A minibinder against GspF, substitution by substitution

The starting design was an 86-residue minibinder that laid a β-sheet and its loops against the bacterial general secretion pathway protein GspF. All the structures and binding outcomes described here were computed by a predictive model, and none was measured.

Target sequence: MKKAHTLNELIDLVHEAVYEVDELRACLEHDDDEASTYTPYLDDLDRMLRDLHEAMVSGRYAGVGGGEDLAFMPLFKKHERAIPFRELLRTINATHREGYEA

Starting binder sequence: MKIEKNPGGNIWTVIDDEGNLYKFYKSPKRNYVFVKVEFSEDSPDPFAFHLRIDTDADLDDEEELEELIDEVVEELKEYGLELLSR

Structure prediction before any mutation:
């Protein structure tokens, strides 16, 4: 997956990530074996992605290319193997850290 | 290979002849499944991780879903770690 080319494309990727968290929660919430494991980090990830999306759509987002990871990256690194849409999150962070795709 | 479905109908569990566990979760709103893979403790590289498998299969058709499950398990057995990097 290539980095986003524009702010609007980056916003779309973040919105998709919010949707993917909701889908993963819906899949896992009825699995008694997994219910206690997933909830804390999915709730935190959901909150961070929704906050990021809101910042972007409201004009409060500082922009790309600053060389710093997004706020969700410490949580992502801890739970990376359990996140089936990990490539999407990596792409969002790479765009934020490095700048848009040429 | 044994395929077991939970009473709710959203989760399929597969255990292969080597003891590897594959748990498939049907996405309620998208045409993909999430898969948790737990390789057997007797395997050289025992670990667990999750994948998203996009498909053209009709996930509401149990026969098509079970065919998808068979295909994915065979691919994971053959290409295991390579599929994880996608």
């Amino acid at each position: 997956m290539k980095k986003a080319h524009t702010l609007n494309e980056l916003i779309d990727l973040v919105h998709e990530a919010v949707y993917e968290v909701d889908e993963l929660r819906a899949c896992l919430e009825h699995d008694d074996d997994e219910a206690s494991t997933y909830t804390p980090y999915l709730d935190d990830l959901d909150r961070m992605l929704r906050d990021l999306h809101e910042a972007m759509v409201s004009g409060r987002y500082a922009g790309v290319g600053g060389g710093e990871d997004l706020a969700f990256m410490p949580l992502f690194k801890k739970h990376e193997r359990a996140i089936p849409f990990r490539e999407l999150l990596r792409t969002i962070n790479a765009t934020h850290r490095e700048g848009y795709e040429a | 290979m044994k395929i077991e479905k939970n009473p709710g109908g959203n989760i399929w569990t597969v255990i292969d002849d080597e003891g590897n566990l594959y748990k498939f979760y049907k996405s309620p709103k998208r045409n993909y499944v999430f898969v948790k893979v737990e390789f057997s403790e007797d395997s050289p590289d025992p670990f667990a991780f999750h994948l998203r498998i996009d498909t053209d299969a009709d996930l509401d058709d149990e026969e098509e879903l079970e065919e998808l499950i068979d295909e994915v398990v065979e691919e994971l057995k053959e290409y295991g770690l390579e599929l994880l990097s996608r």

The sheet covered a largely nonpolar patch formed by target Leu24, Cys27, Leu28, Ala82 and Pro84. Two acidic areas of the target bordered it, one around Glu20 and Glu23 and the other around Asp31. The binder's fifth strand ran beside the target segment from Arg81 to Arg86. This design served as the first lead.

Trial 1. Y25K replaced a tyrosine on the binder's third strand that rested against target Cys27, Leu28 and Asp31 and hydrogen-bonded to the aspartate. The predicted effect was strongly negative, and the binder could no longer be placed reliably. Although lysine could in principle pair with Asp31, its flexible chain was probably a poor stand-in for the ring and its hydroxyl.

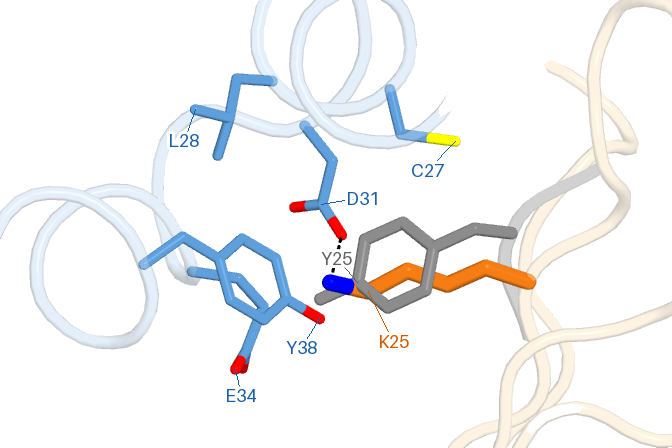
Y25K beside target Cys27, Leu28 and Asp31, with the old side chain in gray, the new one in orange and target residues in blue. These views use one predicted model apiece and draw its polar contacts as dashes; a bond that most other predictions lack is treated as absent in the text.

Trial 2. Y25F+R30Q removed that tyrosine's hydroxyl and neutralized binder Arg30, a loop residue that formed salt bridges with target Glu16 and Glu20 and leaned on Tyr19. The pair came out far behind the starting design in the prediction. No dependable binding arrangement emerged. Both substitutions took away a partner for an acidic target residue, so this trial alone could not divide the blame.

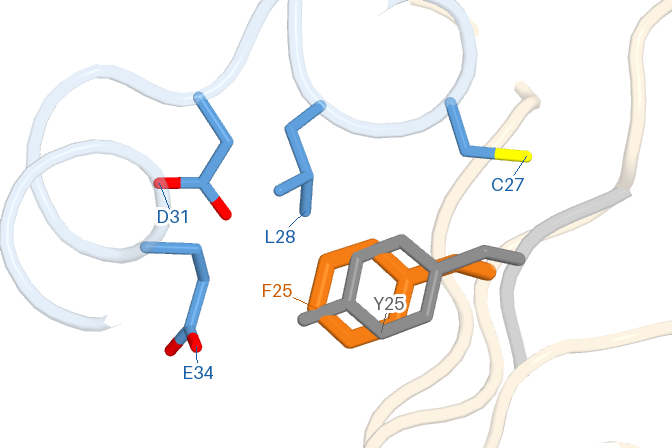
Y25F with target Cys27, Leu28, Asp31 and Glu34.

Trial 3. Y25F alone kept the ring that lay on target Cys27 and Leu28, deleting only the hydroxyl that bonded to Asp31. Predicted affinity was much lower than at the start, and the binder's position was again uncertain. This substitution was therefore enough to cause a large loss without R30Q, which suggests that the hydrogen bond was an important anchor.

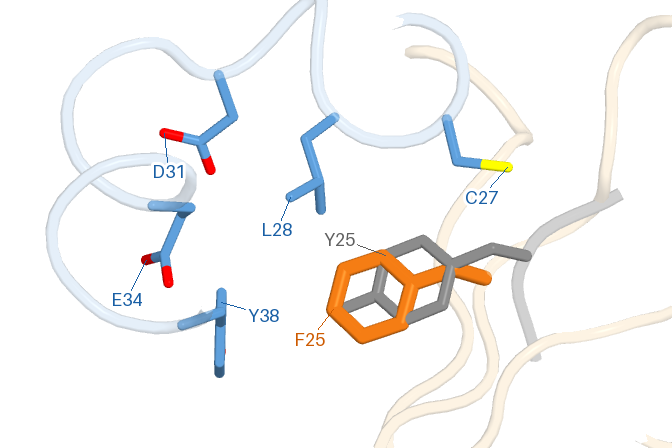
Y25F among target Cys27, Leu28, Asp31 and Tyr38.

Trial 4. K23L+P28Y changed binder Lys23, on the third strand and salt-bridged to target Asp31 and Asp33, and binder Pro28, in a loop against target Glu23. The prediction put this variant far behind the starting design, with no trustworthy complex to inspect. Lost charge pairing could have been responsible, as could a loop loosened by the removal of proline.

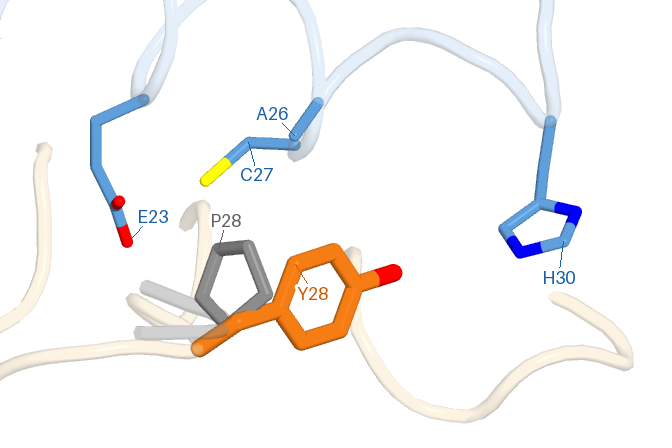
P28Y near target Glu23, Ala26, Cys27 and His30.

Trial 5. R30Y+L51W put aromatic rings in place of the binder arginine that paired with target Glu16 and Glu20 and a fifth-strand leucine that only grazed target Pro84 and Arg86. Relative to the start, the predicted effect was sharply negative. The new rings could not be located with confidence. Losing a positive charge beside the glutamates was one plausible cause, and the bulk of tryptophan another.

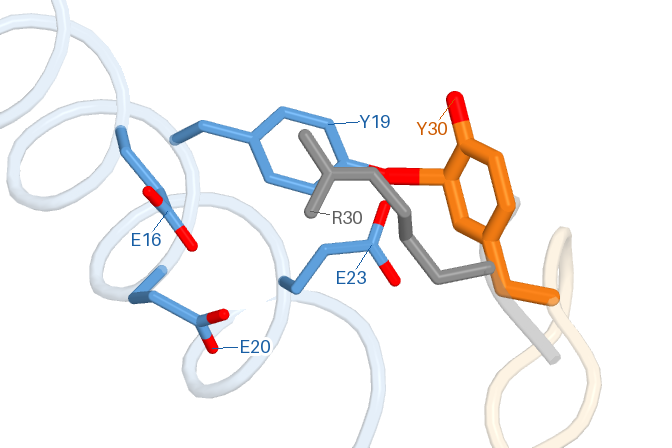
R30Y with target Glu16, Tyr19, Glu20 and Glu23.

Trial 6. K29V shortened a binder loop residue that lay along target Tyr19 and Glu23. It came out far behind the starting design in the prediction and gave no reliable placement. The lysine had made no salt bridge, but its long chain and its charge near an acidic surface may both have helped, and valine offers neither.

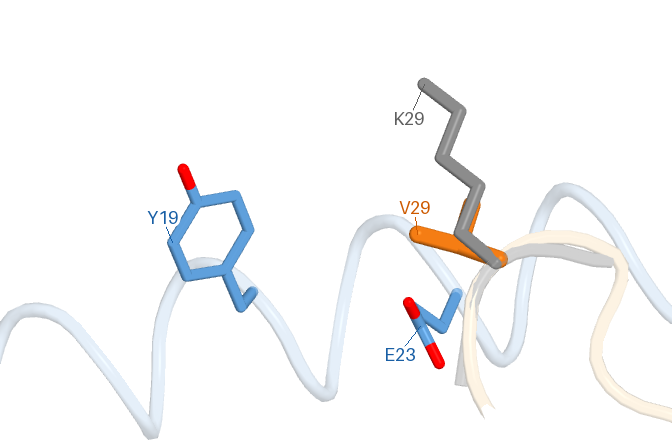
K29V beside target Tyr19 and Glu23.

Trial 7. Y25W+F34W enlarged two binder rings: Tyr25, the partner of target Asp31, and Phe34, which reached from the fourth strand to target Glu23, Leu24, Cys27 and Pro84. Predicted affinity fell far below that of the start, and the geometry of the complex was left in doubt. Two tryptophans may have crowded the interface, although losing the tyrosine hydroxyl could have sufficed.

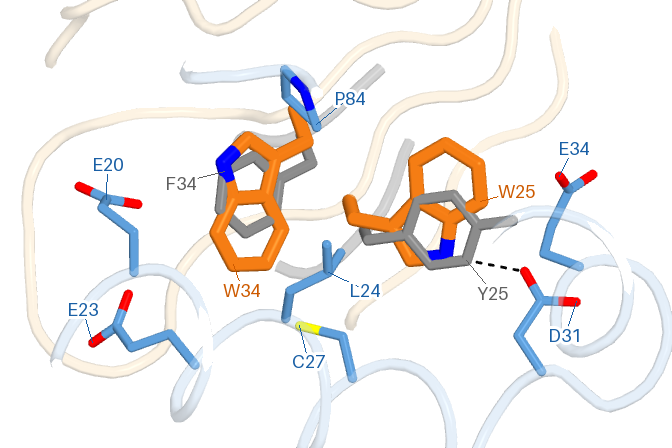
Y25W+F34W with target Glu23, Leu24, Cys27, Asp31 and Pro84.

Trial 8. H50M changed a fifth-strand histidine that sat against target Ala82 and Pro84 and made a backbone hydrogen bond to Arg86. The predicted effect was positive, and this variant became the current lead. Met50 kept those contacts and added a backbone-to-backbone hydrogen bond with target Arg81. Elsewhere, binder Phe47 settled against that arginine and binder Lys23 gained a salt bridge to target Glu34. A flexible, nonpolar side chain probably let the strand seat more closely.

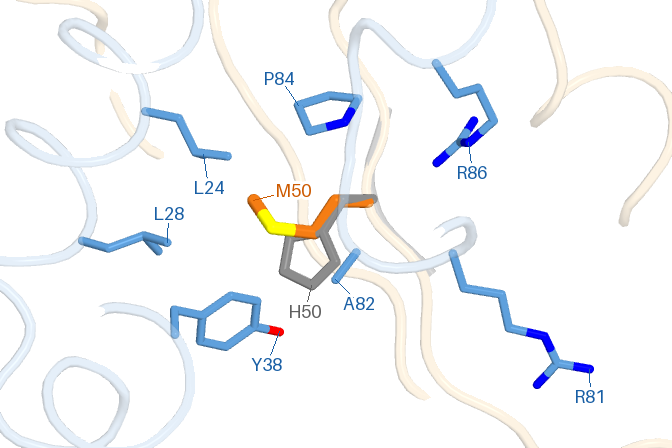
H50M among target Tyr38, Arg81, Ala82, Pro84 and Arg86.

Trial 9. A48P+L81I altered a binder loop alanine that brushed target Arg81 and a binder helix leucine with no lasting target contact. Predicted affinity was about the same as for the H50M lead, so neither was kept. Pro48 made a backbone hydrogen bond to target Arg81, which binder Ile81 just reached. Binder Asp45 also paired with that arginine, and binder Tyr79 met target Arg86. The extra contacts did not explain the flat result.

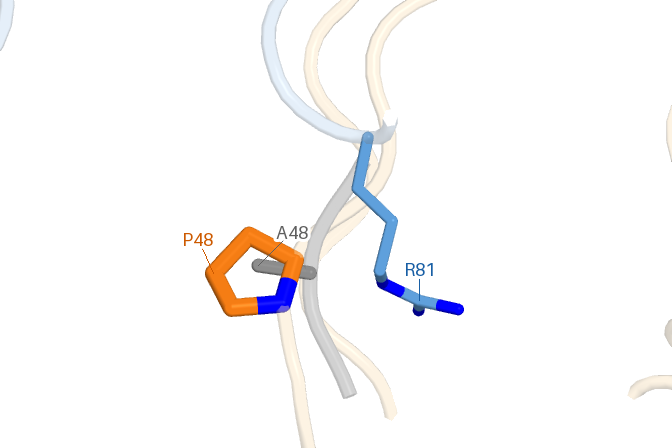
A48P beside target Arg81.

Trial 10. M50W+L84P replaced the new methionine, lying on target Ala82 and Pro84, and a binder helix leucine that skimmed target Arg86. The pair came out level with the current lead in the prediction and was set aside. Trp50 kept both backbone hydrogen bonds, extended to target Leu24, Leu28 and Tyr38, and hydrogen-bonded to that tyrosine. Binder Tyr79 met target Arg86, but the new proline made no steady contact and binder Arg30 lost its salt bridge to target Glu20. There appeared to be room for a large ring, with gains and losses perhaps cancelling.

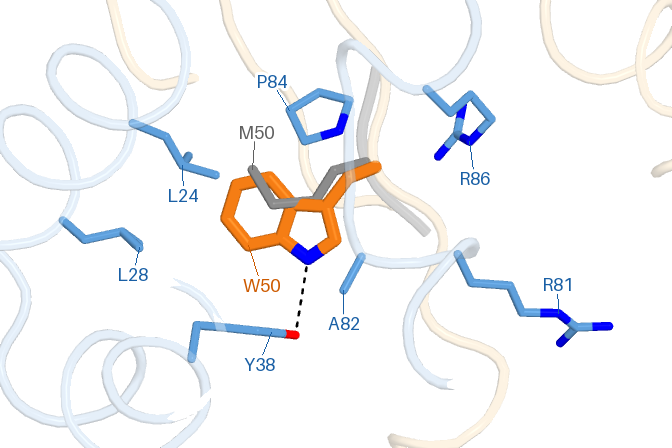
M50W among target Leu24, Leu28, Tyr38, Ala82 and Pro84.

Trial 11. S27R+F34R put arginines in place of a binder loop serine, hydrogen-bonded to target Glu23, and the phenylalanine covering target Leu24, Cys27 and Pro84. Predicted affinity was much lower than for the current lead. Both arginines paired with Glu23, and Arg34 also with target Glu20, but the binder shifted and position 34 left Leu24 and Pro84. Binder Arg30 lost both salt bridges, while binder Tyr32 traded its bond to Glu20 for bonds to target Tyr19 and Glu23. The new charge pairs apparently could not repay the disrupted packing and displaced neighbors.

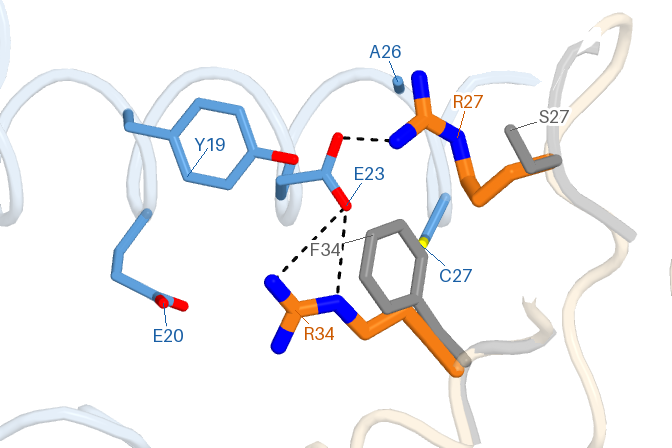
S27R+F34R near target Glu20, Glu23 and Cys27, with the old binder laid onto the new pose.

Trial 12. L81I by itself changed the branching of the binder helix leucine that had no persistent contact with GspF. The predicted effect was neutral, leaving the current lead in place. Ile81 only brushed target Arg81, as might be expected of a conservative substitution at the rim of an interface.

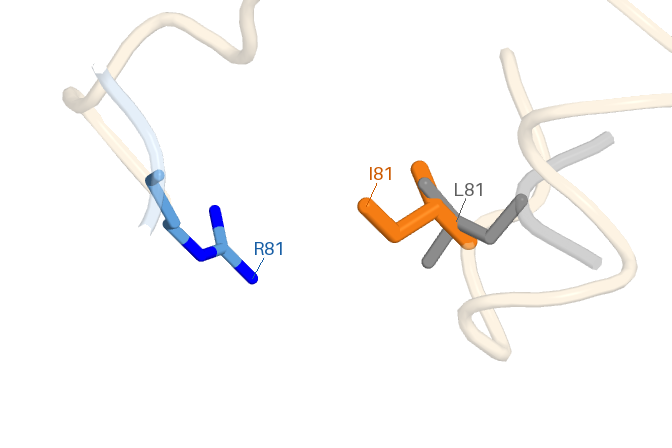
Binder substitution L81I beside target Arg81.

Trial 13. N10T+F34Y changed a binder loop asparagine in light contact with target Cys27 and His30, and added a hydroxyl to the ring against target Glu23, Leu24, Cys27 and Pro84. This variant came out behind the current lead in the prediction. Thr10 grazed only His30, and Tyr34 lost touch with Glu23. That glutamate now hydrogen-bonded to binder Tyr32 instead of Ser27, and binder Arg30 lost its bridges to target Glu16 and Glu20. The hydroxyl may have unsettled this polar network, though N10T could also have contributed.

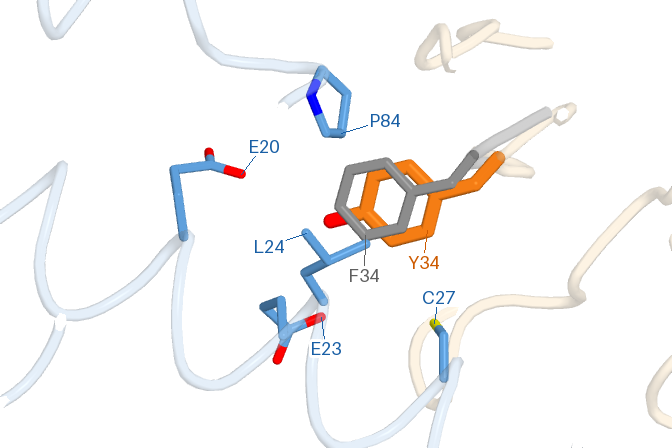
F34Y with target Glu20, Glu23, Leu24, Cys27 and Pro84.

Trial 14. Y25V put a small, strand-favoring residue in place of the tyrosine spanning target Cys27, Leu28 and Asp31. Against the current lead, the predicted effect was heavily negative, and no convincing complex formed. Valine's side chain cannot hydrogen-bond and was probably too short to cover the same surface.

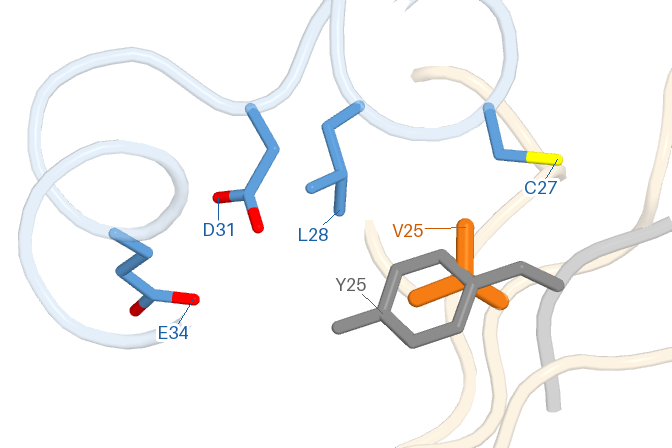
Y25V near target Cys27, Leu28, Asp31 and Glu34.

Trial 15. Y25L+F34Y again changed both central binder rings, the one bonded to target Asp31 and the one between target Glu23 and Pro84. Predicted affinity was far lower than for the current lead. Leu25 scarcely reached target Cys27 and Leu28 and made no bond to Asp31, although binder Lys23 now rested on target Glu34. Tyr34 lost Glu23, and the changes at binder Ser27, Arg30 and Tyr32 from trial 13 recurred. That repetition points to F34Y as their source, with the loss of Tyr25 probably adding to the cost.

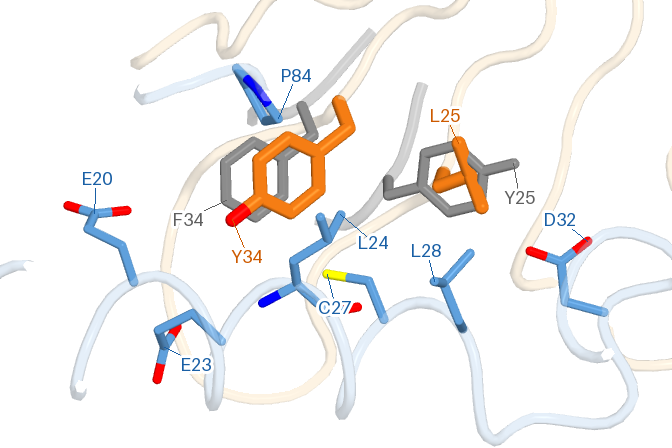
Y25L+F34Y among target Glu23, Leu24, Cys27, Leu28 and Pro84.

Trial 16. Y25F+R30M removed the binder hydroxyl bonded to target Asp31 and the charge paired with target Glu16 and Glu20. The prediction placed it far behind the current lead. Phe25 lay against target Cys27, Leu28 and Glu34 without engaging Asp31, and Met30 made only glancing contact with target Tyr19 and Glu23. Nonpolar side chains of similar size seemed unable to replace the polar interactions.

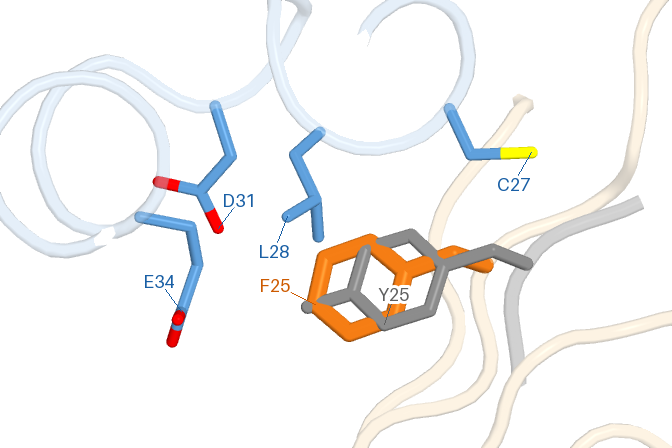
Y25F beside target Cys27, Leu28, Asp31 and Glu34.

Trial 17. Y32R+F49T replaced a fourth-strand tyrosine hydrogen-bonded to target Glu20 and a fifth-strand phenylalanine resting on target Arg81. The pair came out ahead in the prediction and joined H50M in the current lead. Arg32 formed salt bridges with target Glu20 and Glu23, and Thr49 hydrogen-bonded to Arg81. Binder Arg30 gained a bridge to Glu23, binder Asp45 gained one to Arg81, and binder Arg52 lay against Glu20. Better charge matching at both sites was a likely reason, but neither substitution was tested alone.

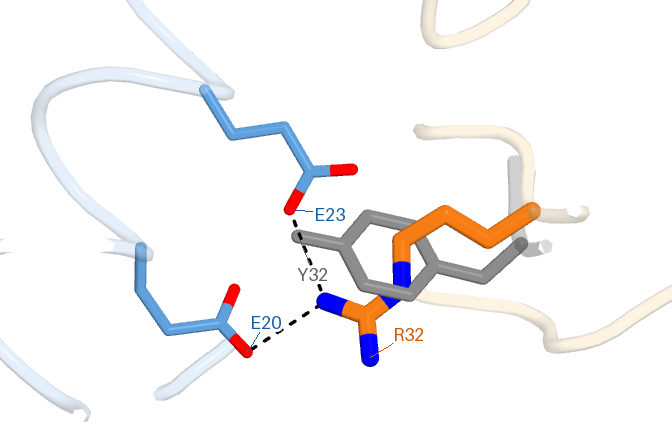
Y32R with target Glu20 and Glu23.

Trial 18. R32W put a large aromatic side chain in place of the binder arginine bridging target Glu20 and Glu23. Predicted affinity was much lower, and the current lead stood. Trp32 rested on target Tyr19 and Glu20 with no salt bridges, and binder Arg30 lost its own bridges to both glutamates. Binder Pro28 replaced Ser27 in packing against Glu23. Tryptophan probably cost both the local charge pairing and the positioning of the neighboring loop.

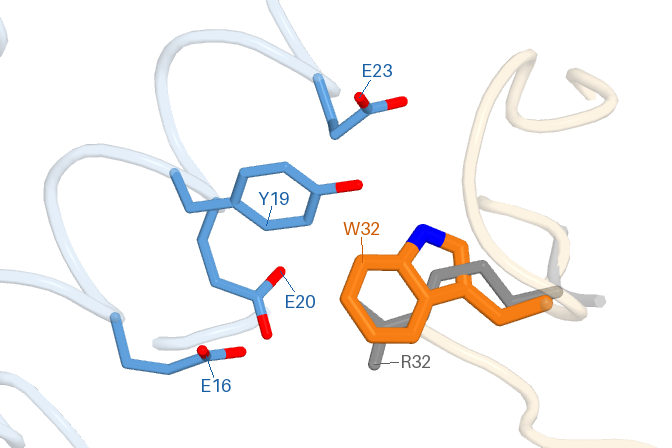
R32W near target Glu16, Tyr19, Glu20 and Glu23.

The best design overall came from trial 17 and carried Y32R+F49T+H50M. Its predicted affinity was far higher than that of the starting design, and its interface was modelled with confidence.

Final binder sequence: MKIEKNPGGNIWTVIDDEGNLYKFYKSPKRNRVFVKVEFSEDSPDPFATMLRIDTDADLDDEEELEELIDEVVEELKEYGLELLSR

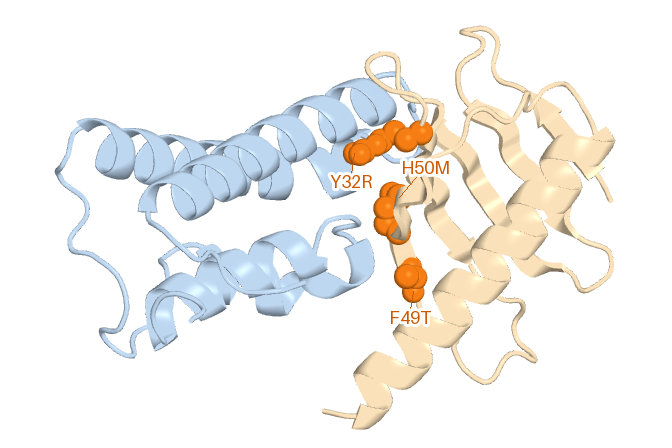
The whole final complex, with the target in pale blue, the binder in pale orange and the side chains changed by Y32R+F49T+H50M as orange spheres.

Against this face of GspF, the predictions favor a closely fitted center with complementary charges around it. At binder position 25 they favor tyrosine, whose ring covers target Cys27 and Leu28 while its hydroxyl bonds to Asp31. Every variant that replaced it fell far behind, even with phenylalanine. At binder position 34 they favor phenylalanine over target Leu24 and Pro84, although the larger or more polar alternatives were tried only alongside other substitutions. At binder position 50 they favor methionine over histidine, with the backbone bonded to target Arg81 and Arg86, and tryptophan also appears to fit.

Around that center, the predictions favor arginines at binder positions 30 and 32 facing target Glu20 and Glu23, lysine at 29 beside them, and probably lysine at 23 facing target Asp31 and Glu34. Threonine at binder position 49 seems to suit target Arg81, though its benefit was seen only together with Y32R. They argue against replacing these basic residues with neutral ones, and against bringing charge into the nonpolar center. Extra contacts at the rim did not by themselves raise predicted affinity.